# Designing a nanobody against a NifU family protein

The target is a NifU family protein from Fervidicoccus, or possibly one domain of it.

Target sequence: MRTEEIFEKAREEYNKYRDPEARAEIVEVDEGKGEAVIKIEGSFCRTCGVDDWIDDFKYVLEDLGVKAKIVEYEIYHERDEAKARFRIEIPKK

Starting nanobody, numbered sequentially: QVQLVESGGGLVQAGGSLRLSCAASGRTERIRAMGWFRQAPGKEREIVGAIRWRRGRTYYADSVRGRVTISRDYAQNTVYLQMNSLKPEDTAVYYCAAARYLAYLVGRNPGDADYWGQGTQVTVSS

This is the structural model for those sequences.
């Protein structure tokens, strides 16, 4: 199971239940590091904690069976947008 | 599975206070947010507020502005709703809800909480 496939599944699950308040897109994937940059757009910047919406993406990844970490993120209030870099680790079985 | 059991509802006079409790049991390790909803007769169910389980950050609907407090007890897997300065319009069935993700409670996707309690009636008399 490849990094890109896991992030695409997470994006799909995230968007199923959070759109239109928050919507996630994959900006880039780094298979070598097991990372992806995710853009999250929505109204969260005005009325609730942006870190809560970013944390939810991490939790979706964890529920898909990987260890996940938020590496860094940046919030762009003027565009109702955040970008977050996640790193995953797939447990060996 | 997760079971949610509410308690603390009842009849109270306007201006009074009431504290609701909701105990969660079962497989709770993936619950990341809990909250309270209410439904008055003839109205849609509405959020009262929510709490992030681990971090404790709270969210409240404008309709209860300054009159309610949500707290939790980690050891007992219990969330509380303290309601003060109660008004007749606060009369409703109050529901505890729990979710894997905060957005399931505070988002616009209808009915998306993973687990619901049975509801407890709060009646505020004038």

All structures and outcomes here are computed, with each verdict coming from a modelled interface and none from an experiment.

## The binding loops along the target's helix

What happens with tryptophan in place of the binder's Arg32, a CDR1 residue that lies against the target's Tyr59 and forms salt bridges with its Glu62 and Asp63? The mutant ranks worse than the reference, meaning the best design so far. No reliable binding mode emerges, probably because a neutral ring cannot replace the charge pairing.

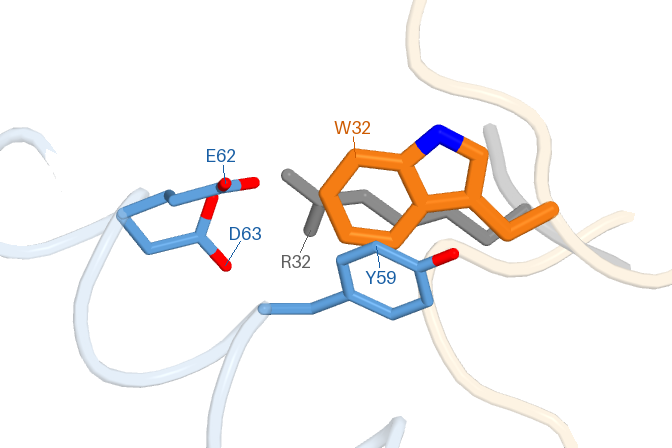
Tryptophan in place of Arg32 near the target's Tyr59, Glu62 and Asp63, with the old side chain gray, the new one orange and target residues blue. Only one of the repeated predictions is pictured each time, with dashes for its possible hydrogen bonds; the discussion ignores those that don't recur across predictions.

How does CDR3 fare with glycine in place of Arg100, which grazes the target's Asp63, and leucine in place of Tyr101, which rests on the target's Arg18, Tyr59, Val60 and Asp63 and hydrogen-bonds to that aspartate? Predicted binding is reduced, and the placement becomes uncertain. Losing the well-connected tyrosine is the likelier cause, though the changes are not separated.

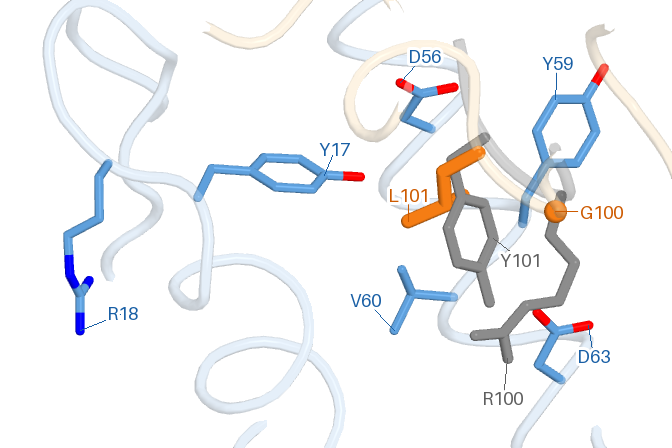
Glycine in place of Arg100 and leucine in place of Tyr101, with the target's Arg18, Tyr59, Val60 and Asp63.

In CDR2, Arg52 forms salt bridges with the target's Asp52 and Asp55 and a hydrogen bond with its Tyr59. What about tyrosine in place of this arginine? Predicted binding is essentially unchanged, so the reference stays. The ring lies against the same target residues and hydrogen-bonds to Asp56, apparently offsetting the lost charge.

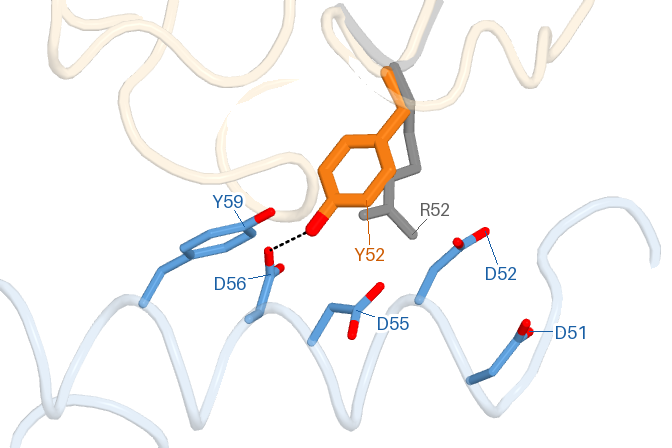
Tyrosine in place of Arg52, with the target's Asp52, Asp55, Asp56 and Tyr59.

Back in CDR1, how does isoleucine do in place of Arg32, the partner of the target's Tyr59, Glu62 and Asp63? It is inferior by the score and yields no dependable complex. Both large and compact neutral side chains now fall short, suggesting that arginine's charge and reach matter here.

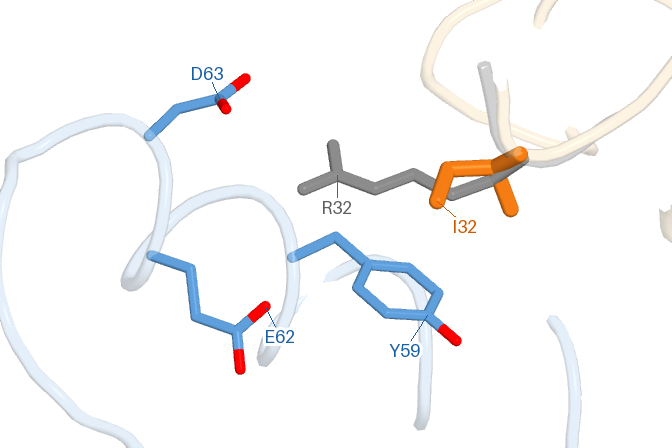
Isoleucine in place of Arg32, with the target's Tyr59, Glu62 and Asp63.

## CDR3 and the neighbouring loops

What follows from isoleucine in place of Leu102, which leans on the target's Asp52? The mutant ranks about level and is not adopted. Isoleucine keeps that contact, as its similar size would suggest, and its backbone hydrogen-bonds to the target's Asp56.

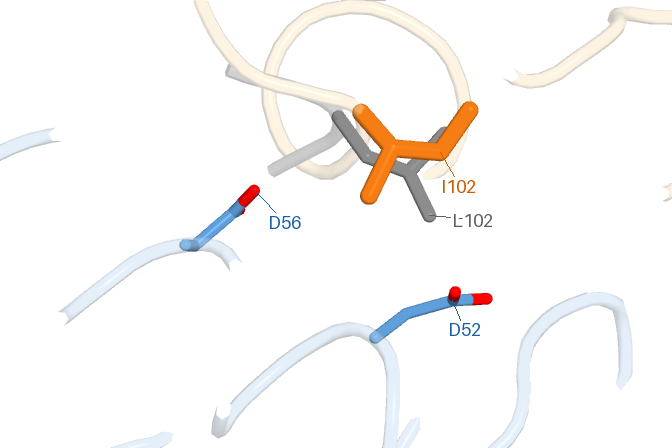
Isoleucine in place of Leu102, with the target's Asp52 and Asp56.

The binder's Asp112 only brushes Tyr17, in a target loop. Does glutamate in place of Asp112 matter? Expected affinity is about the same, and the reference stands. The longer side chain settles against Tyr17, but this peripheral contact seems to add little.

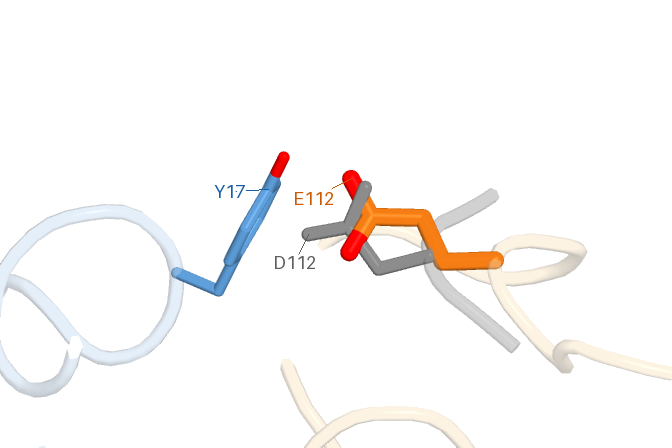
Glutamate in place of Asp112, with the target's Tyr17.

What about lysine in place of Arg52, the partner of the target's Asp52 and Asp55, together with isoleucine in place of Tyr101, which covers its Tyr59, Val60 and Asp63? The pair is predicted to diminish binding and leaves the docking unresolved. Since position 52 has already tolerated tyrosine, suspicion falls mainly on the loss of Tyr101.

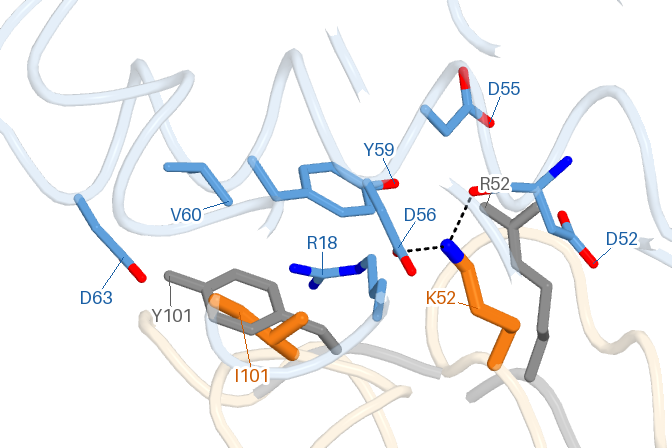
Lysine in place of Arg52 and isoleucine in place of Tyr101, with the target's Asp52, Asp55, Tyr59, Val60 and Asp63.

The target's Asp63 makes a salt bridge with CDR1's Arg30 and a glancing contact with CDR3's Arg100. What comes of glutamine in place of Arg30 and histidine in place of Arg100? The mutant ranks worse, with no trustworthy pose. Removing positive charge beside an acidic patch is a plausible reason, although neither change can be blamed individually.

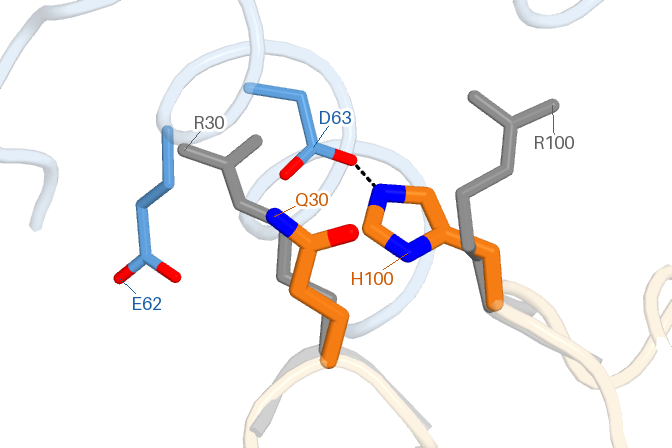
Glutamine in place of Arg30 and histidine in place of Arg100, with the target's Glu62 and Asp63.

Asn109 has no persistent contact with the target. What does aspartate in place of Asn109 do? Predicted binding is practically unchanged, and the change is dropped. The aspartate finds no lasting partner either, which may be why its charge goes unnoticed.

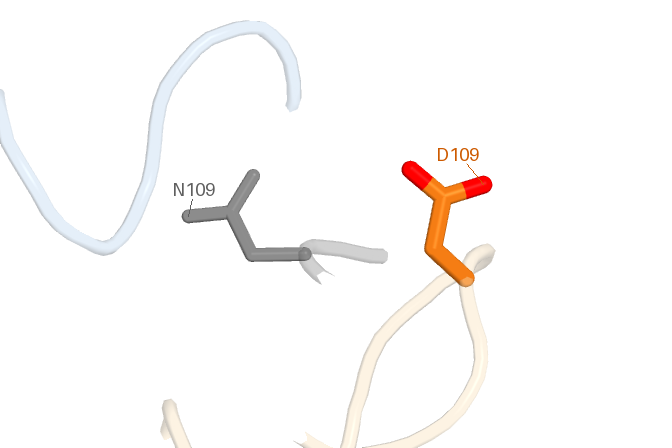
Aspartate in place of Asn109, with the old binder laid onto the new pose and no target residue near enough to draw.

## CDR2 and the aspartate cluster

What happens with serine in place of Arg52, which engages the target's Asp52, Asp55 and Tyr59? The mutant is superior by the score and becomes the reference. Serine hydrogen-bonds to the target's Asp52. Meanwhile the binder's Arg54 comes to rest on the target's Tyr59, and Arg55 gains contact with Asp51 and a salt bridge to Asp52. A small residue seems to give these neighbours room.

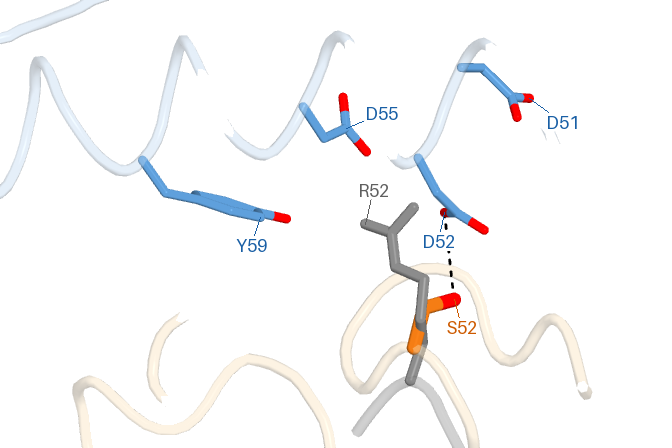
Serine in place of Arg52, with the target's Asp51, Asp52, Asp55 and Tyr59.

Now consider tryptophan in place of both Ser52, hydrogen-bonded to the target's Asp52, and CDR3's Val106, which skims its Trp53. How does this pair compare? It is expected to reduce affinity, so Ser52 stays. Trp52 spreads over the target's Asp52, Asp55, Asp56 and Tyr59, while Trp106 finds no stable contact. The binder's Arg54 and Arg55 lose their packing on Tyr59 and Asp51, respectively. Crowding at position 52 would fit, though Trp106 may contribute.

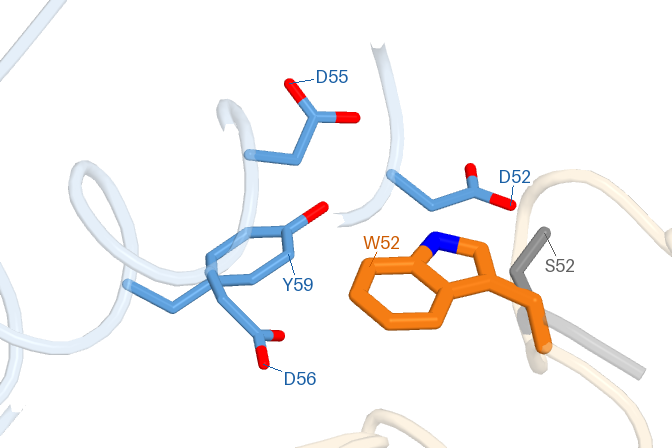
Tryptophan in place of Ser52, with the target's Asp52, Asp55, Asp56 and Tyr59.

In the reference, Arg55 forms salt bridges with the target's Asp51, Asp52 and Asp55. What is the effect of tyrosine in place of Arg55? Predicted binding is reduced. Tyrosine touches and hydrogen-bonds to Asp55 alone, and Arg54 again slips off the target's Tyr59. The cluster appears to prefer a positive charge here.

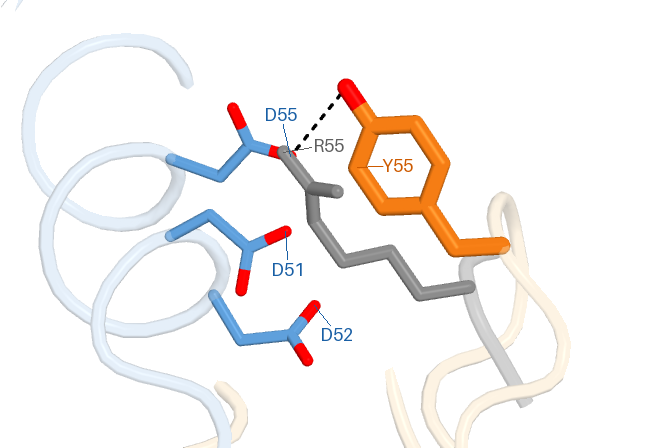
Tyrosine in place of Arg55, with the target's Asp51, Asp52 and Asp55.

## CDR2 and CDR3 across the helix face

The binder's Arg54 touches the target's Tyr59 and pairs with Glu62, despite the like charge of nearby Lys58. Leu102 meets the target's Asp52 and, through its backbone, Asp56. What results from isoleucine in place of Arg54 and glycine in place of Leu102? The mutant ranks far worse and cannot be placed reliably. A lost salt bridge, lost packing or a floppier CDR3 could each contribute.

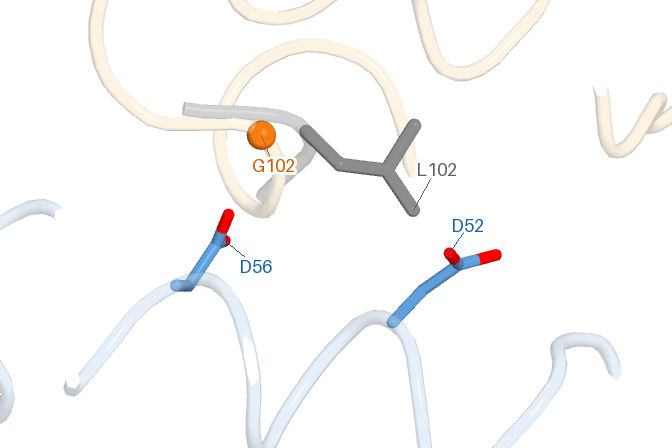
Glycine in place of Leu102, with the target's Asp52 and Asp56 and the mutant laid onto the earlier design's pose.

What about threonine in place of Tyr101, which lies across the target's Tyr59 and Val60 and hydrogen-bonds to its Asp63? Predicted binding is greatly reduced, and no convincing complex forms. This change isolates the position: threonine has a hydroxyl too, but presumably lacks the ring's surface and reach.

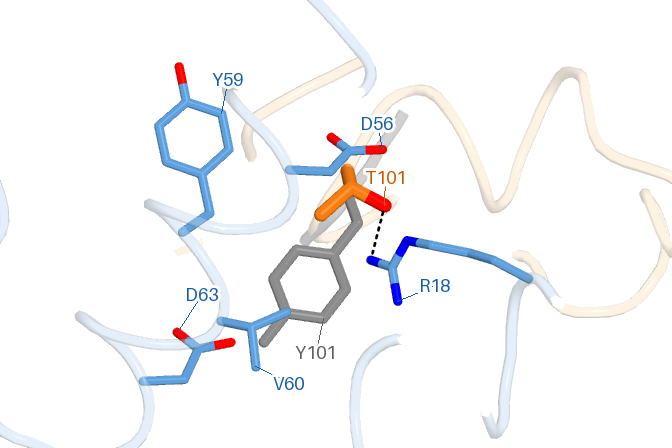
Threonine in place of Tyr101, with the target's Tyr59, Val60 and Asp63.

CDR3's Pro110 makes no regular contact with the target. What does alanine in place of Pro110 bring? It is predicted to boost binding and joins Ser52 in the reference. Alanine also stays clear of the target, but Asn109 gains a hydrogen bond to the backbone of the target's Tyr17, while the binder's Tyr59 loses one to the backbone of Gly49. The loop may be freer to adjust, though the contacts do not clearly explain the gain.

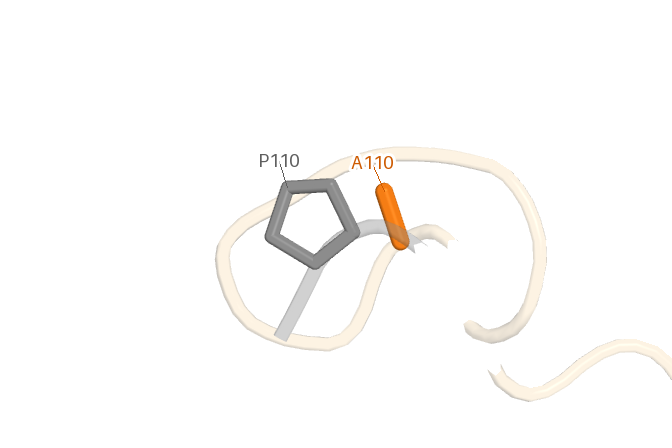
Alanine in place of Pro110, with no target residue near enough to draw.

CDR2's Arg57 touches the target's Gly49 and forms salt bridges with its Asp51 and Asp52, while Leu102 also leans on Asp52. How does threonine in place of Arg57 fare alongside tyrosine in place of Leu102? The mutant is far superior by the score, and both changes are kept. Thr57 hydrogen-bonds to the target's Asp52. Tyr102 covers its Gly49, Asp52 and Trp53 and retains the backbone bond to Asp56, which Tyr101 now touches too. Arg55 gives up its salt bridges to Asp51 and Asp52. Broader packing may outweigh the lost charge pairs, but neither change can take sole credit.

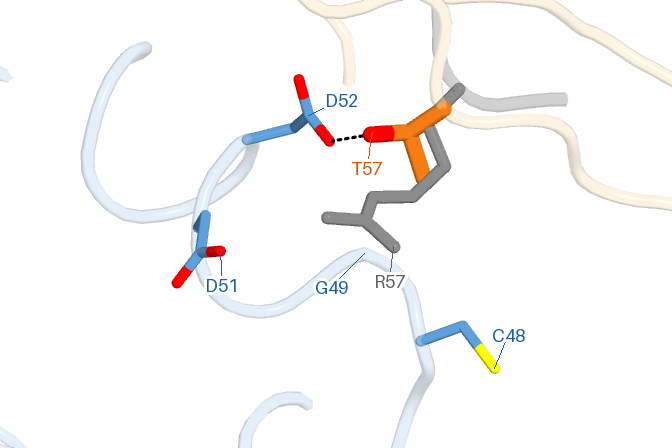
Threonine in place of Arg57, with the target's Cys48, Gly49, Asp51 and Asp52.

## The complete interface

The best design overall carries Ser52, Thr57, Tyr102 and Ala110. It ranks far better than the start and has a confidently predicted interface.

Final sequence: QVQLVESGGGLVQAGGSLRLSCAASGRTERIRAMGWFRQAPGKEREIVGAISWRRGTTYYADSVRGRVTISRDYAQNTVYLQMNSLKPEDTAVYYCAAARYYAYLVGRNAGDADYWGQGTQVTVSS

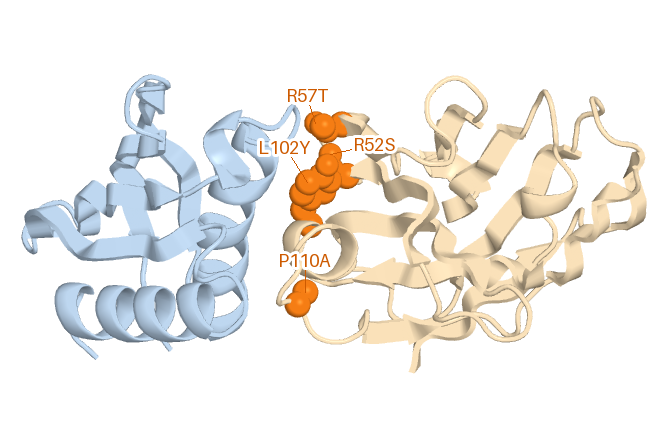
The whole final complex, with the target pale blue, the binder pale orange and side chains that differ from the start as orange spheres.

Against this target's acidic helix, the predictions favor well-placed arginines around an aromatic centre. The binder's Tyr101 should cover the target's Tyr59 and Val60 and reach Asp63, with Arg32 pairing with Glu62 and Asp63, and Arg55 with Asp55. Arg30 and Arg54 seem worth keeping, although both are changed only in combination.

Near the target's Asp52, the predictions favor a small hydroxyl side chain at binder position 52 and, as a pair, threonine at 57 with a tyrosine at 102 that reaches Trp53. Away from direct contact, alanine is preferred to proline at 110.

They argue against neutral replacements for Arg32 or Arg55, smaller nonaromatic residues at 101 and, less certainly, bulk at 52. Nor do they simply reward positive charge on this acidic surface: the best design has fewer arginines than the start.